Mutating an antibody against a bacterial DUF4258 protein

The binder, an antibody Fv, covers a surface of this DUF4258 domain-containing protein made of a helix, neighbouring strands and loops, and the N-terminal stretch. Acidic side chains lie among its hydrophobic patches.

Target: MGSPEYVLTQHAREVLEKRGIPLEWIERALAFPETVEKDRVDPSLEHRLVRIPERGKVLRVVVNPKPHPMRVVTVFLDQRVVL

Starting design: VH: DVQLQESGPSLVKPSQTLSLTCSVTGDSVSSSRRSWIRKFPGNRLEYMGYVDSLGKTNYNPSLKSRISITRDTSKNQYYLDLNSVTTEDTATYYCANAFFDYWGQGTLVTVSA VL: DIVLTQSPATLSVTPGNSVSLSCRASQSVSFFFHWYQQKSHESPRLLIKAATQSVSGIPSRFSGSGSGTDFTLSINSVETEDFGMYFCQQLLSSPSTFGGGTKLEIK

The two are predicted to dock like this:
């Protein structure tokens, strides 16, 4: 995976602000994810997961990687996952 | 293909402002974090700071009020301004993408009277 | 600032032999850690990202290990094009910082 060229959807920007997620954490997940999963419903989407040491939790970034730049759809700390 | 190219003066006098341009091709300047790094004589690398995809900046505290990083989306460029330079600012300056898999070629800036 | 200490400062090796380069962080950086190669008159080249992850276009003889404070870059069967400088970088704590480098040279 190369440098993360991306845009945030309006929804993703709202979620990032509402949940207090630094943009840097999203960039980590785009650049060097520990796990990449396909979305269960939309085959154009994938989930990129990375540990966030600052919170002791895993960040899940939902992205459409096909467009250039790729589109970040939503993001959240996923308490169900241990990497 | 994303490409980064530094440009600007190779010689700057002490007390002046060092101003450099990074030209981005292959993608929008606003689609990634855009960084500046410098390498001093003797192979010491220093991360200077960045402007992120939302236009927010973060600077190395060692450069505090001397540094400014800005961008111009219409020209697809971002910039480094370093005020009040001394001979200790002589270095090769690089622009780079977010997590450093693309670097410019670097430009040597000498600060000398 | 997090200090990264690279050792050795210089490593002399005969091509075909394997080597390991060390980088120690003054406090934990988890896995937010990169390795770079820089040859004379070139820009740094990313070799290993996130401590252990491979980078597209980098020969498989390069590998990274470690987490937290102790990191190792391994080069299995050094080739003549591998000679040059190697730097580590941490990306967890602001400002991001680099090690002082290891020079890999022909024995």
């Amino acid at each position: 995976m190369g440098s993360p060229e991306y845009v945030l959807t309006q929804h993703a920007r709202e979620v990032l602000e509402k949940r207090g997620i630094p943009l840097e954490w999203i960039e980590r997940a785009l650049a060097f994810p520990e796990t990449v999963e396909k979305d269960r419903v939309d085959p154009s989407l994938e989930h990129r997961l990375v540990r966030i040491p600052e919170r002791g939790k895993v960040l899940r970034v939902v992205v459409n990687p096909k467009p250039h730049p790729m589109r970040v759809v939503t993001v959240f700390l996923d308490q169900r996952v241990v990497l | 293909d994303v490409q980064l190219q530094e440009s600007g003066p190779s010689l700057v006098k002490p007390s002046q402002t060092l101003s450099l341009t990074c030209s981005v091709t292959g993608d929008s300047v606003s689609s990634s974090r855009r960084s500046w790094i410098r390498k001093f004589p003797g192979n010491r690398l220093e991360y200077m700071g960045y402007v992120d995809s939302l236009g927010k900046t973060n600077y190395n505290p060692s450069l505090k009020s001397r540094i400014s990083i800005t961008r111009d989306t219409s020209k697809n460029q971002y910039y480094l301004d370093l005020n009040s330079v001394t001979t200790e600012d002589t270095a090769t300056y690089y622009c780079a993408n977010a997590f450093f898999d693309y670097w410019g070629q670097g430009t040597l800036v000498t600060v000398s009277a | 600032d997090i200090v990264l200490t690279q050792s050795p400062a210089t490593l002399s090796v005969t091509p075909g032999n394997s080597v390991s380069l060390s980088c120690r962080a003054s406090q934990s950086v988890s896995f937010f850690f990169h390795w770079y190669q820089q040859k004379s008159h070139e820009s740094p080249r990313l070799l290993i990202k996130a401590a252990t992850q491979s980078v597209s276009g980098i020969p498989s003889r390069f590998s990274g290990s470690g987490s937290g404070t102790d990191f190792t870059l391994s080069i299995n069967s050094v080739e003549t094009e591998d000679f040059g400088m190697y730097f580590c970088q941490q990306l967890l704590s602001s400002p991001s910082t680099f090690g002082g480098g290891t020079k890999l040279e022909i024995k």

Residues are numbered sequentially along each chain, not by an antibody scheme. All structures and binding changes here come from computation, and none has been checked by experiment. Each mutant is compared with the parent, the best design so far.

Q: Light-chain F31 rests on target E34, V50 and R51, and light-chain F32 on target R28, F32 and P53. Would F31N+F32Y make predicted binding worse or better?

A: Far worse. The mutant has no reliable placement on the target, and the pair leaves the blame uncertain.

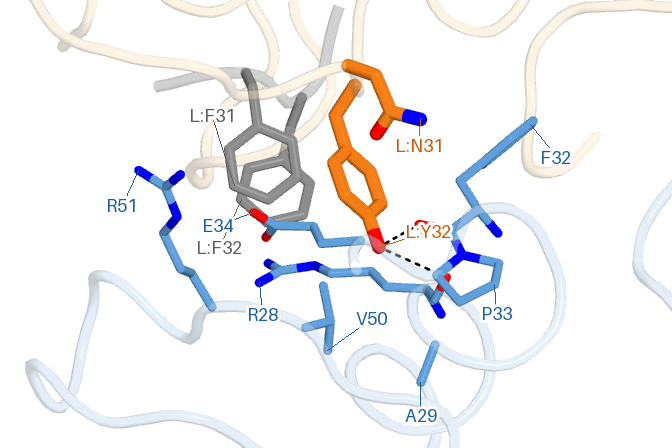
Light-chain F31N+F32Y near target F32, E34 and V50, with old side chains gray, new ones orange and target residues blue. Only one of the repeated predictions is pictured each time, with dashes for its possible hydrogen bonds; some don't hold up in repeat predictions, and the text doesn't count them.

Q: What does light-chain F31S alone do to that contact with target E34, V50 and R51?

A: It greatly impairs predicted binding. No dependable pose emerges, and serine is probably too short to reach this patch.

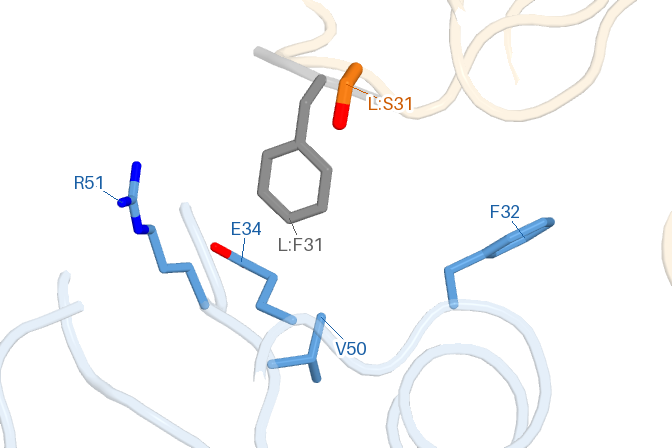
Light-chain F31S beside target E34, V50 and R51.

Q: Light-chain Q53 grazes target F32 and P33. Is Q53E bad news for modelled binding?

A: Yes, it suffers badly, and the pose becomes uncertain. Repulsion from nearby target E34 is one possible cause.

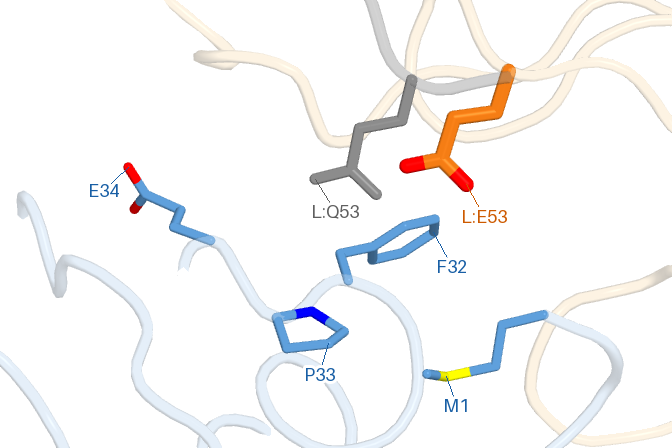
Light-chain Q53E near target F32, P33 and E34.

Q: Is light-chain F32D+Q53M, replacing the ring against target R28, F32 and P53 and the glutamine skimming F32 and P33, predicted to bind more strongly?

A: No, far more weakly, with no trustworthy pose. Aspartate plausibly suits the ring's largely nonpolar site poorly, though methionine may contribute.

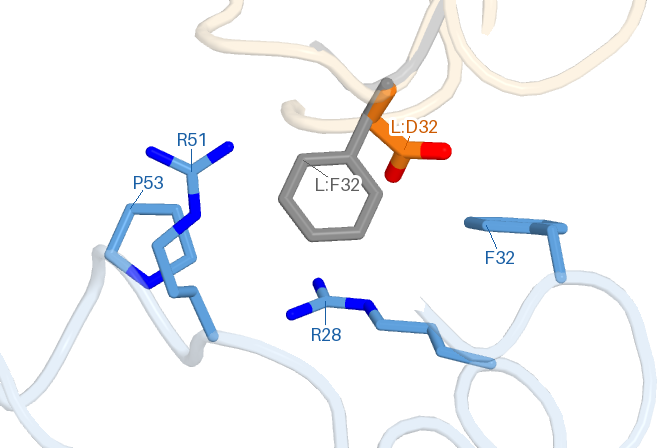
Light-chain F32D laid onto the parent's pose, with target R28, F32 and P53.

Q: Heavy-chain S53 touches and hydrogen-bonds to target Y6. Would S53G help or hurt?

A: It hurts predicted binding greatly, leaving no settled pose. Glycine offers Y6 no side chain and may loosen the loop.

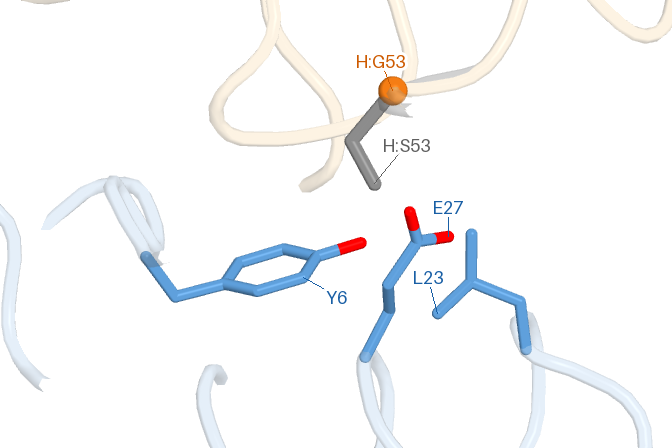
Heavy-chain S53G laid onto the parent's pose, with target Y6 and L23.

Q: Heavy-chain Y102 brushes target S3, while light-chain K49 lies against target F32 and hydrogen-bonds to the M1 backbone. What does Y102G+K49G do?

A: It severely impairs modelled binding, and the Fv cannot be placed reliably. Either lost side chain could be responsible.

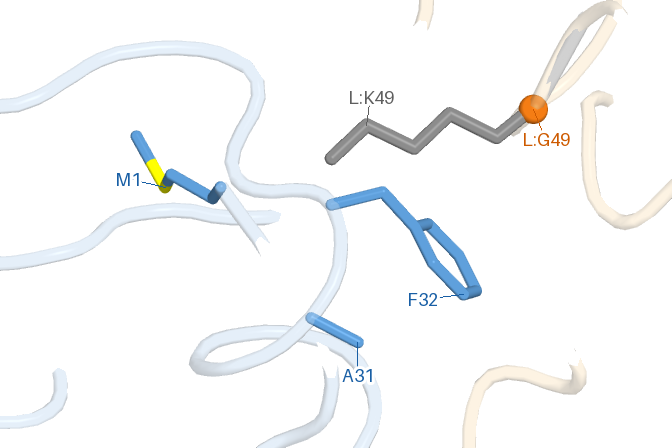
Light-chain K49G laid onto the parent's pose, with target M1, A31 and F32.

Q: Is heavy-chain S53I, replacing the serine bonded to target Y6, bad news?

A: No, good news: predicted binding rises greatly, and this becomes the parent. Isoleucine nestles against target Y6 and L8. Covering this hydrophobic patch apparently outweighs losing the hydrogen bond, heavy-chain R33's salt bridge to target E24 and heavy-chain S31's contact with target E5.

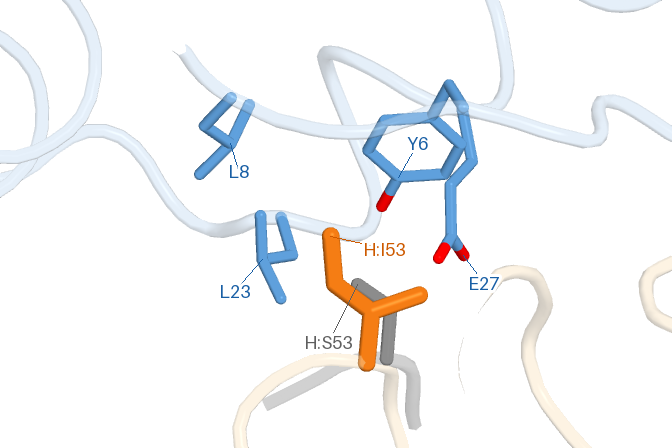
Heavy-chain S53I beside target Y6, L8 and L23.

Q: With heavy-chain I53 against target Y6 and L8, is I53R predicted to bind more strongly?

A: No, more weakly. Arginine hydrogen-bonds to Y6 but leaves L8. The pose shifts, adding contacts with target E24 while breaking the backbone bond between heavy-chain S31 and target Y6. The site seems to value nonpolar fit over extra hydrogen bonds.

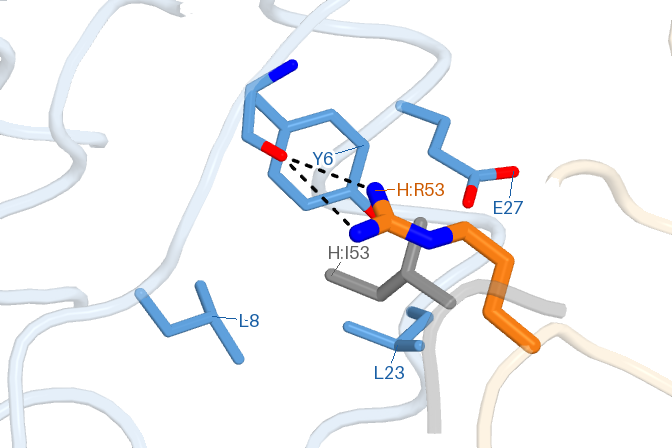
Heavy-chain I53R beside target Y6, L8 and L23.

Q: Heavy-chain S31 touches target P69 and bonds backbone to backbone with Y6, while heavy-chain S32 hydrogen-bonds to the target P4 backbone. Would S31N+S32G be worse or better?

A: Better, by prediction, and both mutations are carried forward. N31 keeps the old contacts, and G32 only skims target E5. Heavy-chain R34 gains a salt bridge to E5, heavy-chain V2 also meets E5, and heavy-chain I53 reaches target L23. The loop may settle more snugly, though neither mutation can be credited alone.

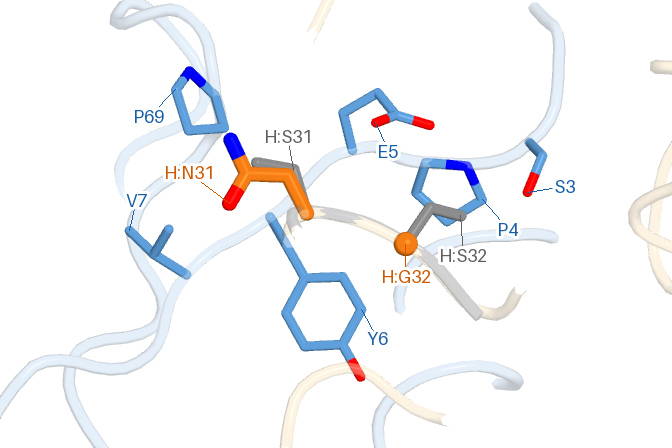
Heavy-chain S31N+S32G near target P4, E5, Y6 and P69.

Q: Light-chain F32 contacts target R28, F32 and P53, and light-chain L92 lightly touches target E24, R28, P53 and E54. What does F32H+L92V do?

A: It greatly impairs predicted binding. Histidine keeps R28 and F32 but loses P53, while the valine backbone hydrogen-bonds to R28. Light-chain S30 also leaves target P53, and light-chain F31 leaves target R51. Two smaller side chains probably cover this region less well.

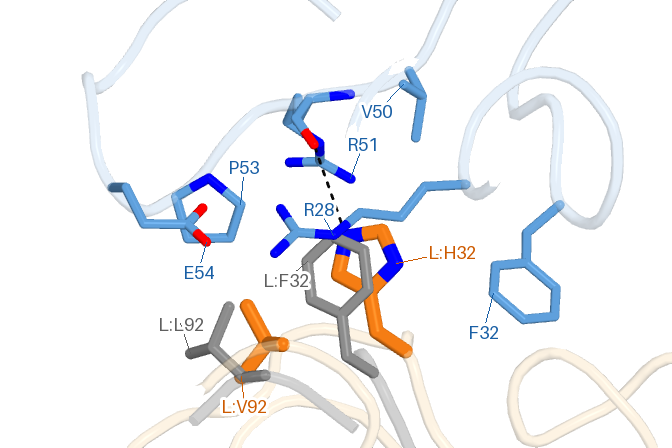
Light-chain F32H+L92V near target R28, F32 and P53.

Q: Light-chain F31 now lies on target F32, E34, V50 and R51, and light-chain F32 on target R28, F32 and P53. Is F31Q+F32Y bad news?

A: No, it is neutral in the model, and the parent stays. Glutamine hydrogen-bonds to E34, perhaps offsetting the lost ring. Tyrosine keeps phenylalanine's contacts and bonds to the R51 backbone.

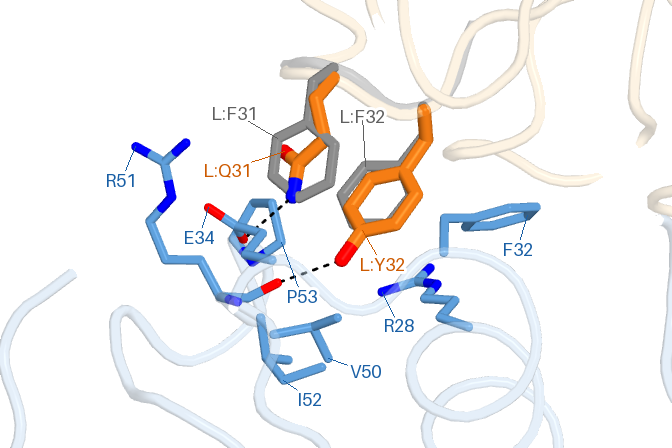
Light-chain F31Q+F32Y near target F32, E34, R51 and P53.

Q: Is light-chain F32Y alone, at the ring touching target R28, F32 and P53, predicted to bind more strongly?

A: No, it appears comparable and is not kept. The contacts persist, and the added bond to the target R51 backbone may merely repay the cost of taking the hydroxyl out of water.

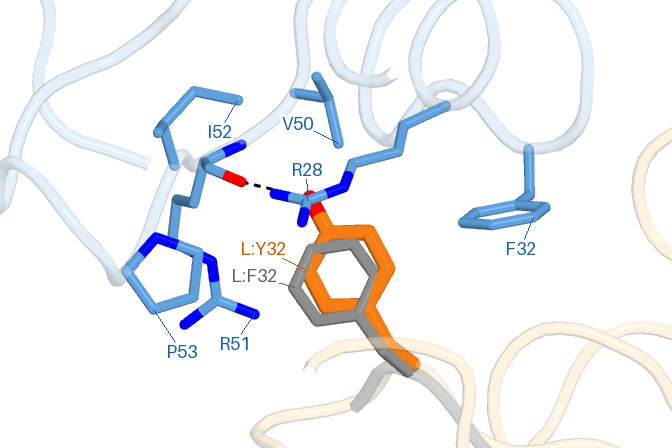
Light-chain F32Y beside target R28, F32, R51 and P53.

Q: Heavy-chain G32 skims target E5, and light-chain L92 grazes target E24, R28, P53 and E54. Would G32N+L92D be worse or better?

A: Far worse, in the prediction. Aspartate sits near the like charge of E54, asparagine only brushes target S3 and P4, and light-chain K49 loses a hydrogen bond to the target A31 backbone. Repulsion is a likely factor, but losing glycine may matter too.

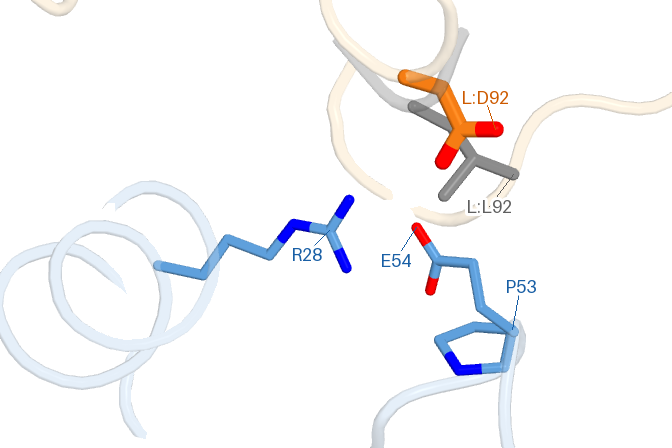
Light-chain L92D near target R28, P53 and E54.

Q: Heavy-chain N31 touches target P69 and bonds to the Y6 backbone, and heavy-chain R34 forms a salt bridge with target E5. What does N31D+R34E do?

A: It sharply impairs modelled binding. Neither new residue holds a lasting contact, the pose moves, and heavy-chain I53 leaves target L8. Two added acids near E5 probably replace attraction with repulsion.

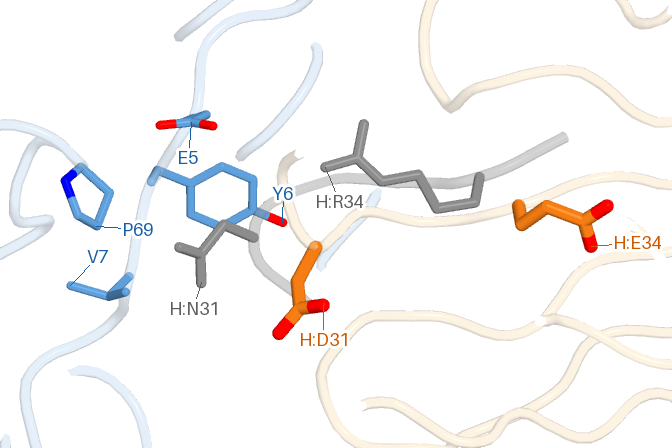
Heavy-chain N31D+R34E near target E5, Y6 and P69.

Q: Heavy-chain F100 leans on target S3 and A31, while heavy-chain D101 now has no persistent contact. Is F100Q+D101E bad news?

A: No, predicted binding rises, and this becomes the parent. Neither new residue touches the target consistently, so the contacts do not explain the gain.

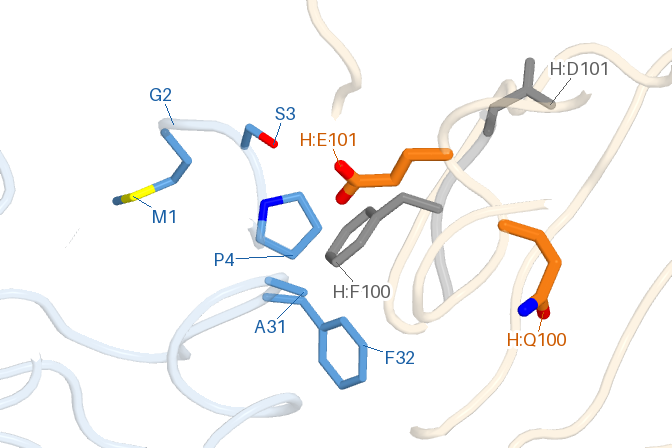
Heavy-chain F100Q+D101E near target S3, P4 and A31.

Q: On this parent, light-chain F31 still covers target F32, E34, V50 and R51, and light-chain F32 meets target R28, F32 and P53. Is F31N+F32Y predicted to bind more strongly here?

A: No, more weakly. Tyrosine retains the ring contacts and bonds to the R51 backbone, but asparagine hardly reaches E34 and R51. Since F32Y was neutral on the previous parent, even alongside the longer glutamine, asparagine's short reach is the likely problem.

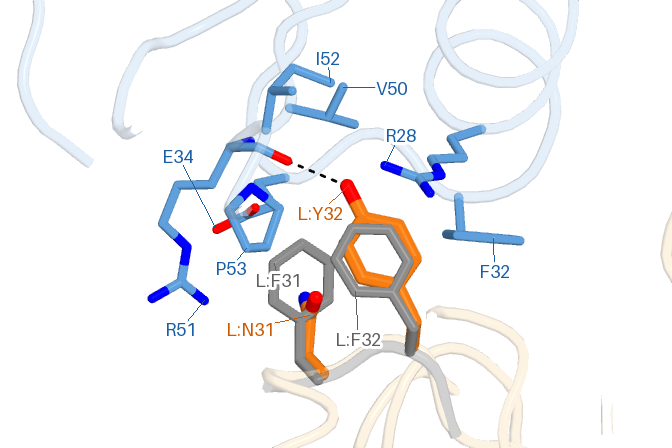
Light-chain F31N+F32Y near target E34, V50, R51 and P53.

The best design carries heavy-chain S31N+S32G+S53I+F100Q+D101E with the light chain unchanged. It has a confidently modelled interface and is predicted to bind far better than the start.

Final design: VH: DVQLQESGPSLVKPSQTLSLTCSVTGDSVSNGRRSWIRKFPGNRLEYMGYVDILGKTNYNPSLKSRISITRDTSKNQYYLDLNSVTTEDTATYYCANAFQEYWGQGTLVTVSA VL: DIVLTQSPATLSVTPGNSVSLSCRASQSVSFFFHWYQQKSHESPRLLIKAATQSVSGIPSRFSGSGSGTDFTLSINSVETEDFGMYFCQQLLSSPSTFGGGTKLEIK

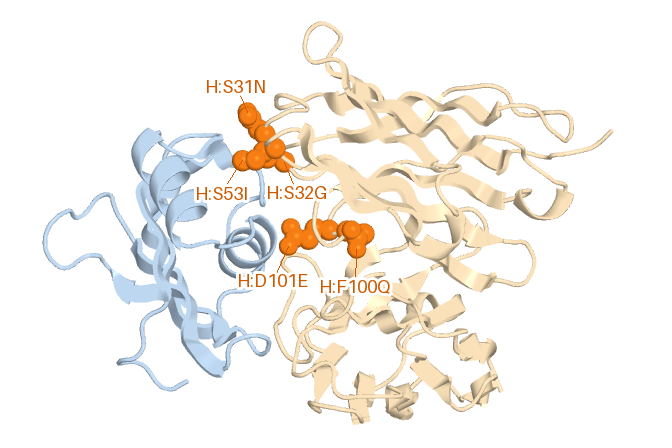
The final complex, with the target pale blue, the binder pale orange and side chains that differ from the start as orange spheres.

The predictions favor a branched hydrophobic side chain at heavy-chain 53, against target Y6, L8 and L23. They favor phenylalanine or tyrosine at light-chain 32, against target R28, F32 and P53, and phenylalanine or the long, polar glutamine at light-chain 31, reaching target E34. In the final model, heavy-chain F99 also covers target E27, R28, A31 and F32, heavy-chain R33 and R34 pair with target E24, E27 and E5, and the heavy-chain N31 backbone bonds to target Y6.

The predictions disfavor short polar residues at light-chain 31, glycine or arginine at heavy-chain 53, and glutamate at light-chain 53. They also suggest avoiding acids near target E5 and E54 and smaller side chains at light-chain 32, although that evidence comes from paired mutations.